# Nanobody edits against a DUF3088 protein from Novispirillum itersonii

The target, a DUF3088 domain-containing protein, has this sequence: MARDILYLLHPAFASETGVRQFCPDCMIVEGLLATVPGLREGLDIRYVDFPRPRQAIVDFVGPEKQGCPLLIRDTPQGRTVTEDMTEILTCLVHAHGVPAARGRVVL

The starting binder is a nanobody of 126 residues: QVQLVESGGGLVQAGGSLRLSCAASGNISRIYRMGWYRQTPGSQRELVATIIMDKNKPAGNTNYVDSVKGRFTISGDNAKNTVYLQMSSLKPEDTAVYYCNLMYVDSKTNLLYDYWGQGTQVTVSS

The two are predicted to dock like this:
Amino acid sequence: MARDILYLLHPAFASETGVRQFCPDCMIVEGLLATVPGLREGLDIRYVDFPRPRQAIVDFVGPEKQGCPLLIRDTPQGRTVTEDMTEILTCLVHAHGVPAARGRVVL
Amino acid sequence: QVQLVESGGGLVQAGGSLRLSCAASGNISRIYRMGWYRQTPGSQRELVATIIMDKNKPAGNTNYVDSVKGRFTISGDNAKNTVYLQMSSLKPEDTAVYYCNLMYVDSKTNLLYDYWGQGTQVTVSS
Repeated sequence: MARDILYLLHPAFASETGVRQFCPDCMIVEGLLATVPGLREGLDIRYVDFPRPRQAIVDFVGPEKQGCPLLIRDTPQGRTVTEDMTEILTCLVHAHGVPAARGRVVL
Repeated sequence: QVQLVESGGGLVQAGGSLRLSCAASGNISRIYRMGWYRQTPGSQRELVATIIMDKNKPAGNTNYVDSVKGRFTISGDNAKNTVYLQMSSLKPEDTAVYYCNLMYVDSKTNLLYDYWGQGTQVTVSS
């Protein structure tokens, strides 16, 4: 079974107006990758640049969901694509050994 | 539930032109990606060109593999859910089976739908 795929924005980027920024939700994931043993190796981590269309994402799963973090999973019902951070954290906690998220809903 | 009908393949001399068409029917998302891929015997299927289709906007955001840039043009007709590939300055290296593809994610279930045509042969003689 293929590893779960997680698209992230590069940790630092320039906005459409040239302002240096970061993606807060992507940084939560980077913090988990840095601190949870084996997490990075258990996932297929892919980085994309800020500007849309994010062509690697569009090529892989189409244009409808390009927000990052983006989680792609192969399940018995098919391949799923979600940019919902609650769903992503739920997957990391329940399937990837990540500790429960304090102060956020994890289902 | 989505059907793709391809047309326009055939035999053509090097330097010539062909126009492929692919019409989609069925229950399709508001926004989706269509495109053309090609495959030669013994090789992996290669992306040729893609376009984003949107029922509420003109088709746009085209992407091409480097080997066809400047020679191939993808376009879309949103009203007919149809994509076209205009192939010009054809080379023997362009000989392949060309496949139409349609892809989208269902917003309610998060499931990816990925549909393929039957393929059409393009043969470019030297």

The site on the target includes a helical stretch with Gln55 and Val58 to Val61, the following loop from Gly62 to Lys65, and a strand from Gly78 to Thr82. At the start, the nanobody's CDR1 and CDR2 loops meet the helix and loop, while CDR3 reaches from the helix across to the strand. Residues are numbered sequentially along each chain, without an antibody numbering scheme.

All structures and binding effects here are computed predictions, and none is measured. Each design makes one edit to the baseline, meaning the best design so far, and is compared with it.

## CDR3 at the end of the target helix

What happens with lysine in place of Met103? This CDR3 methionine lies against the target's Phe60, Val61 and Gly62.

Result: The edit is expected to help, and Lys103 enters the baseline. The lysine keeps the contact with target Phe60. The binder's Val105 now reaches target Val61, while its Arg33 loses a hydrogen bond to the backbone of target Val58. Lysine is slim and flexible like methionine, and its positive tip may suit the end of a helix that carries the acidic Asp59.

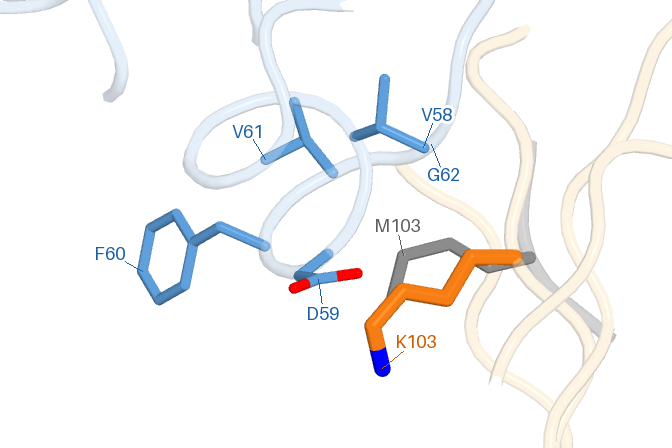
Lysine in place of Met103 near target Val58 to Gly62, with the old side chain gray, the new one orange and target residues blue. In every panel, a dashed line is a polar contact in that particular model; the text counts only contacts that most of the models share.

How does phenylalanine fare in place of Lys103, which rests on the target's Phe60?

Result: The calculation strongly disfavors it, and Lys103 stays. No reliable binding pose emerges. Pairing two aromatic rings can be favorable, but a broad, rigid ring may not fit where a flexible chain does.

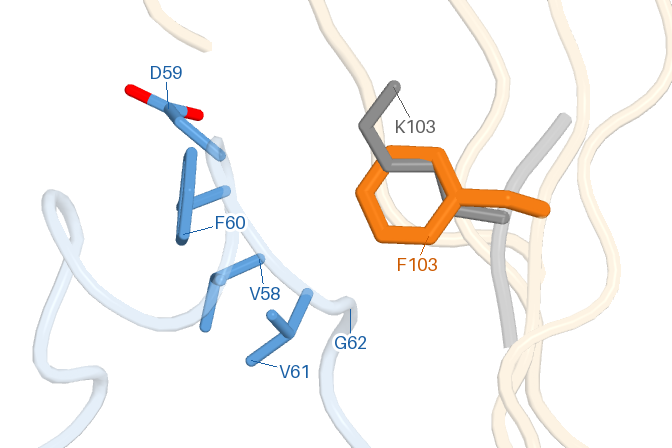
Phenylalanine in place of Lys103, with target Val58 to Gly62.

What about histidine in place of Lys103, the same neighbor of target Phe60?

Result: This design is expected to be a much weaker binder and is set aside. Again the complex cannot be modelled with confidence. Histidine's ring is smaller and more polar, but it is mostly uncharged at neutral pH and probably cannot match lysine's reach or flexibility.

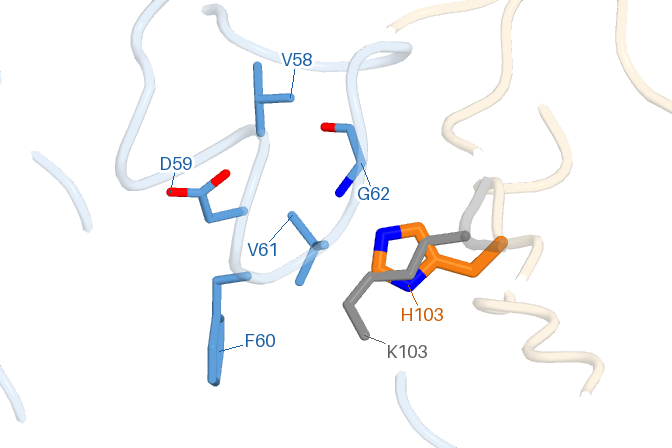
Histidine in place of Lys103, with target Val58 to Gly62.

## CDR1 and CDR3 around target Asp59 and Glu64

What follows from serine in place of Arg30, a CDR1 residue with no persistent contact with the target?

Result: There is a predicted gain, and Ser30 is carried forward. The serine makes no lasting contact either, so the contacts do not explain the improvement. An indirect effect on the shape of CDR1 is one possibility.

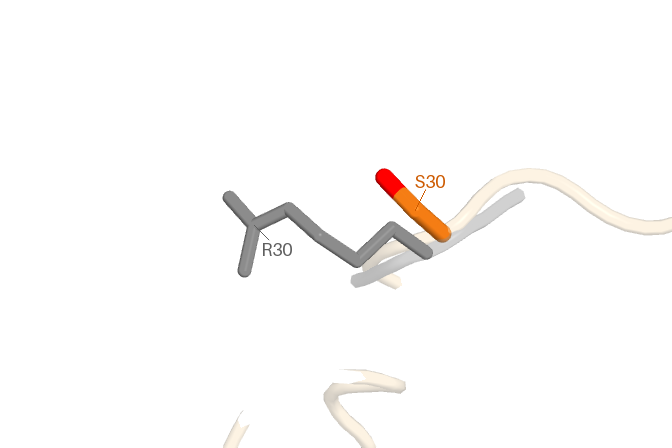
Serine in place of Arg30, with no target residue close enough to be drawn.

How does arginine compare in place of Lys103? In the current baseline, the lysine lies along the target's Asp59, Phe60 and Val61.

Result: Arginine is expected to hurt, so the lysine remains. Arg103 forms a hydrogen bond to the backbone of target Asp59 but gives up the packing. Positive charge alone appears insufficient, perhaps because the wide, flat guanidinium group fits less well than lysine's compact tip.

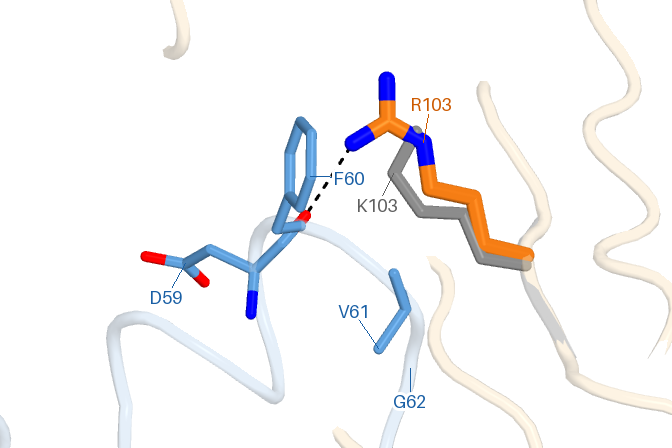
Arginine in place of Lys103, with target Asp59 to Gly62.

What is the effect of serine in place of Asp106, a CDR3 residue that only grazes the target's Glu64?

Result: The edit is predicted to be harmless but offers no advantage, and the baseline keeps Asp106. The serine has no consistent contact with the target. Removing one of two neighboring negative charges could relieve repulsion, but these side chains probably meet too little for it to matter.

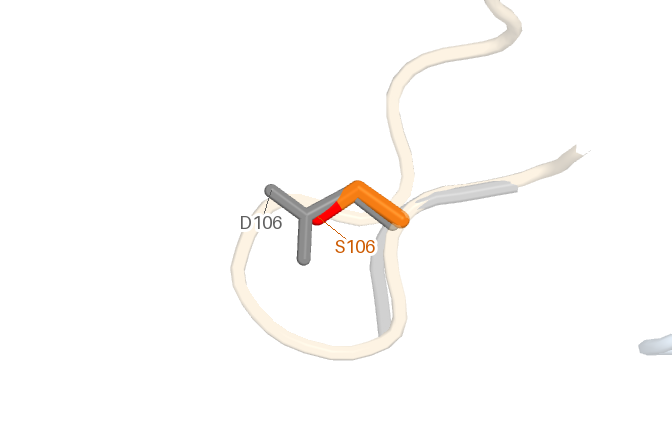
Serine in place of Asp106, with no target residue near enough to show.

What does valine do in place of Arg33? This CDR1 arginine presses against the target's Val58, Asp59 and Gly62 and forms a salt bridge with Asp59.

Result: The design is expected to be a much stronger binder and becomes the baseline. Val33 sits against target Val58, Gly62 and Pro63. The binder's Thr50 and Asn63 now hydrogen-bond to target Asp59, and its Val105 reaches target Glu64, although Lys103 stops packing against Asp59.

A compact hydrophobic group probably suits this largely nonpolar patch, and removing the long arginine may open Asp59 to other partners. A salt bridge can be worth giving up when the whole neighborhood fits better without it.

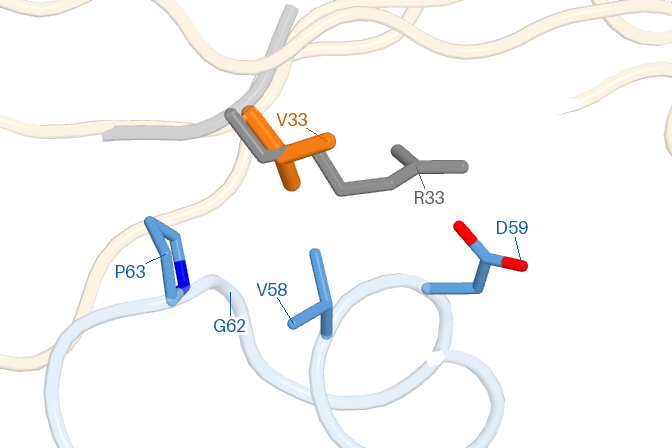
Valine in place of Arg33, with target Val58, Asp59, Gly62 and Pro63.

## The target surface from Val58 to Glu64

What changes with leucine in place of Tyr104, a CDR3 residue in faint contact with the target's Val61?

Result: No clear change in binding is predicted, and Tyr104 stays. Leucine brushes target Val61 just as lightly, while the binder's Ile52 picks up a contact with target Pro53. The aromatic ring seems to contribute little to the interface.

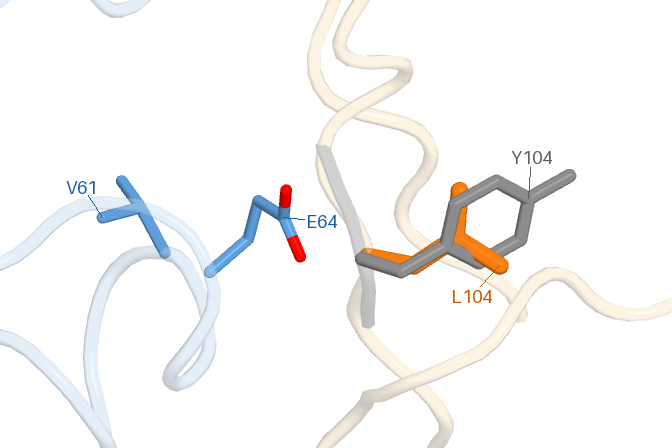
Leucine in place of Tyr104, with target Val61 and Glu64.

How does tyrosine fare in place of Lys103? The lysine now donates a hydrogen bond to the backbone of target Asp59 and rests on Phe60 and Val61.

Result: A large loss is predicted, so Lys103 is retained. The calculation finds no dependable pose. Tyrosine's hydroxyl can donate a hydrogen bond, but it rides on a rigid ring, and the outcomes with phenylalanine and histidine also suggest that rings fit poorly here.

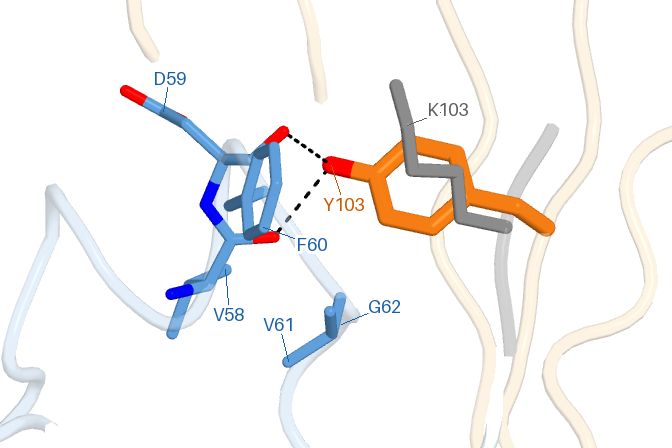
Tyrosine in place of Lys103, with target Val58 to Gly62.

What comes of valine in place of Ile31, the CDR1 residue lying against the target's Pro63 and Glu64?

Result: The calculation rates the two about equally, and the baseline keeps isoleucine. Valine, one carbon smaller, holds on to target Pro63 but loses Glu64. This suggests that the extra reach toward the glutamate adds little.

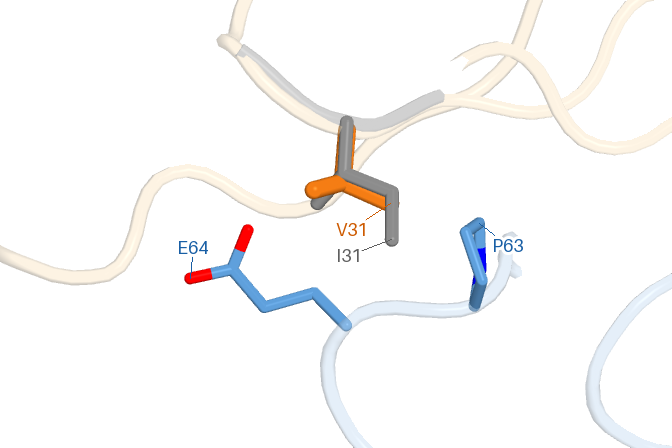
Valine in place of Ile31, with target Pro63 and Glu64.

What happens with serine in place of Val33, which nestles against the target's Val58, Gly62 and Pro63?

Result: The edit is predicted to be very harmful, and Val33 stays. Serine only skims the same residues. Being smaller and polar, it probably leaves the patch poorly covered. The benefit of valine therefore seems to depend on its own nonpolar bulk as well as on the removal of arginine.

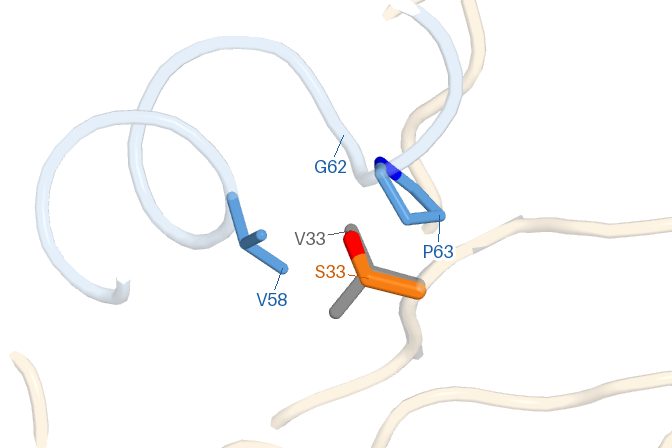
Serine in place of Val33, with target Val58, Gly62 and Pro63.

What about arginine in place of Ser29? This CDR1 serine hydrogen-bonds to target Glu64 in the starting design but has no stable contact in the current baseline.

Result: Binding is expected to stay about the same, so Ser29 is kept. The arginine makes only glancing contact with target Glu64. The binder's Ile52 gains target Pro53, and its Val105 loses Glu64. Opposite charges at a water-exposed edge often gain little by meeting, which may be the case here.

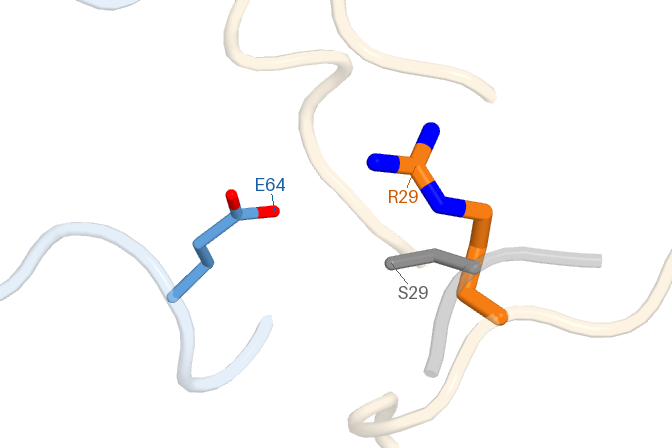
Arginine in place of Ser29, with target Glu64.

How does arginine do in place of Tyr104, which lightly touches the target's Val61?

Result: The predicted effect is neutral, leaving the baseline unchanged. Arg104 grazes target Glu64 instead. The binder's Ser29 regains its hydrogen bond to that glutamate, while its Val105 loses target Val61. Once more, a positive charge near Glu64 seems too loosely engaged to help.

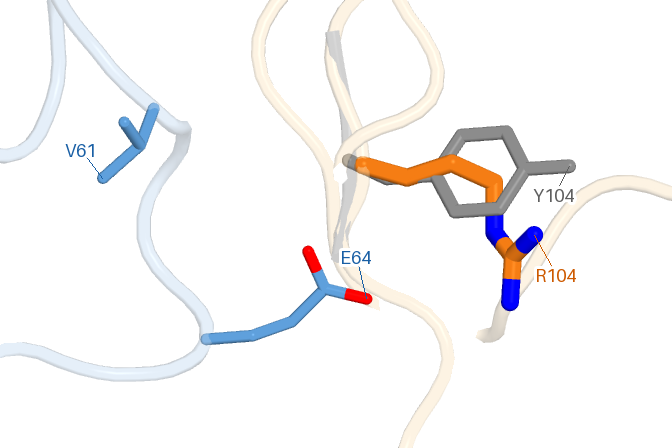
Arginine in place of Tyr104, with target Val61 and Glu64.

What is the effect of glutamate in place of Lys103, with its hydrogen bond to the target's Asp59 backbone and its packing on Phe60 and Val61?

Result: Glutamate is strongly disfavored by the calculation, and lysine stays. No trustworthy pose is found. A carboxylate cannot donate the hydrogen bond, and it is probably repelled by target Asp59 and the backbone oxygens at the helix end. Charge appears to matter here alongside shape.

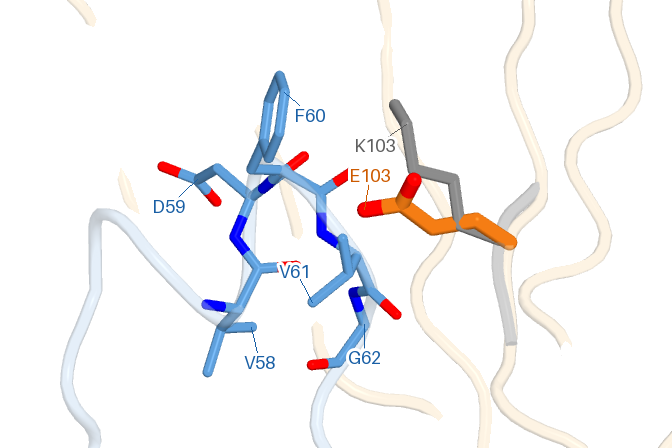
Glutamate in place of Lys103, laid onto the earlier design's pose, with target Val58 to Gly62.

What follows from glutamine in place of Tyr104, at the fringe of the target's Val61?

Result: The edit is expected neither to help nor to hurt, and it is not adopted. Glutamine makes no sustained contact. The binder's Ile52 gains target Pro53, and its Val105 loses target Val61. With aromatic, aliphatic, charged and polar side chains all faring alike, position 104 probably does little for recognition.

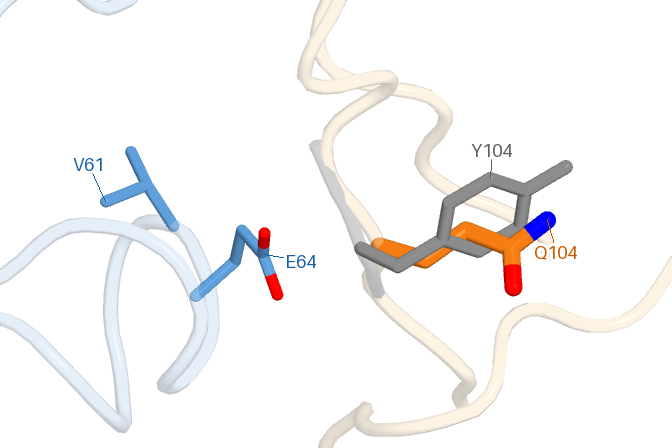
Glutamine in place of Tyr104, with target Val61 and Glu64.

## CDR2 at the helix and CDR3 at the strand

What does glycine do in place of Ile52, the CDR2 residue that covers the target's Val58 and Pro63?

Result: This design is expected to be a weaker binder, so Ile52 remains. Glycine has no side chain and keeps no regular contact with the target. The likely cost is lost cover on the nonpolar patch shared with the binder's Val33, and CDR2 may also become looser.

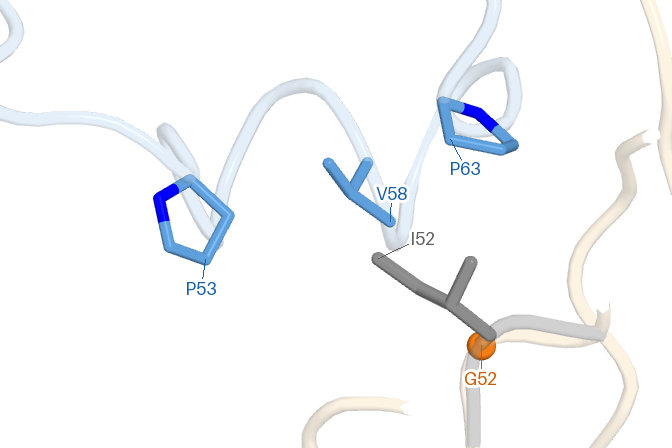
Glycine in place of Ile52, with target Pro53, Val58 and Pro63.

How does proline fare in place of Leu111? This CDR3 leucine rests on target Gly78, between the binder's Asn110 and Leu112, whose backbones hydrogen-bond to target Val81 and Arg79 respectively.

Result: The predicted loss is large, and Leu111 is kept. The complex no longer settles into a credible pose. Proline restricts the backbone and lacks an amide hydrogen, so it may distort the segment that pairs with the target strand. Loss of the leucine's own contact could also contribute.

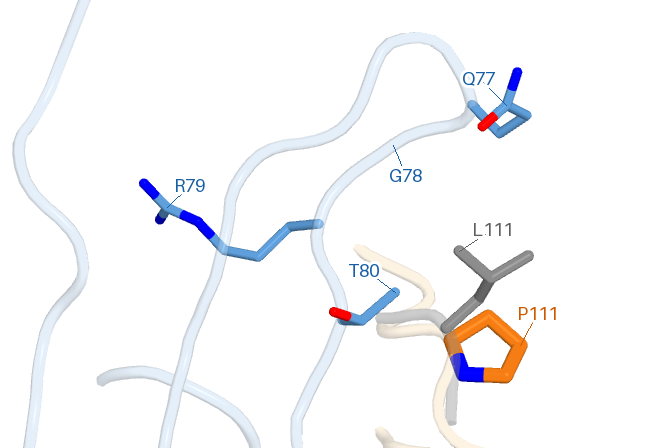
Proline in place of Leu111, with target Gln77 to Thr80.

## What this target wants from a binder

The best design overall has serine in place of Arg30, valine in place of Arg33 and lysine in place of Met103. Its interface is modelled with confidence, and it is expected to be a much stronger binder than the starting nanobody.

Its sequence is: QVQLVESGGGLVQAGGSLRLSCAASGNISSIYVMGWYRQTPGSQRELVATIIMDKNKPAGNTNYVDSVKGRFTISGDNAKNTVYLQMSSLKPEDTAVYYCNLKYVDSKTNLLYDYWGQGTQVTVSS

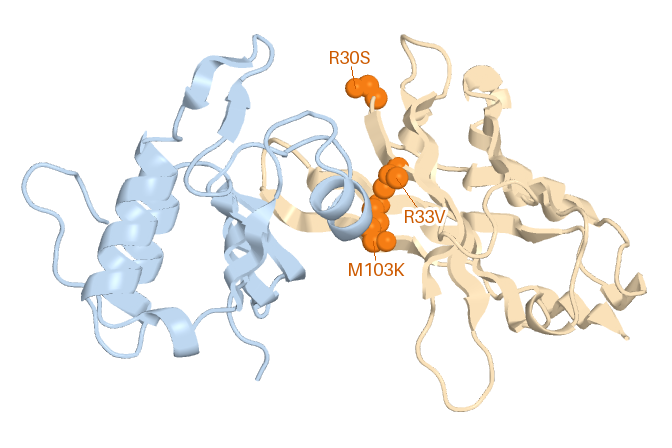
The whole final complex, with the target pale blue, the binder pale orange and side chains that differ from the start as orange spheres.

The predictions favor nonpolar cover over target Val58, Gly62 and Pro63. Binder position 33 does best with compact, hydrophobic valine, supported by isoleucine at 52 and either isoleucine or valine at 31. Arginine or serine at 33 and glycine at 52 are disfavored. With Val33 present, target Asp59 is met by hydrogen bonds from the binder's Thr50 and Asn63 and by packing from its Leu47.

At binder position 103, the predictions favor lysine, a slim, flexible, positive side chain that lies along target Phe60 and Val61 and reaches the Asp59 backbone. Methionine and arginine do less well, and rings and glutamate are the choices most to avoid.

Farther along CDR3, Val105 and Leu112 supply hydrophobic packing around target Val61, while Asn110 and Leu112 pair with the target strand through their backbones. These residues are not varied, so their roles rest on the modelled contacts, but the calculation argues strongly against proline at 111.

Binder positions 29, 104 and 106 tolerate the edits tried, with no predicted reward for adding positive charge or removing negative charge near target Glu64. Serine is favored over arginine at binder position 30, for reasons the contacts do not reveal.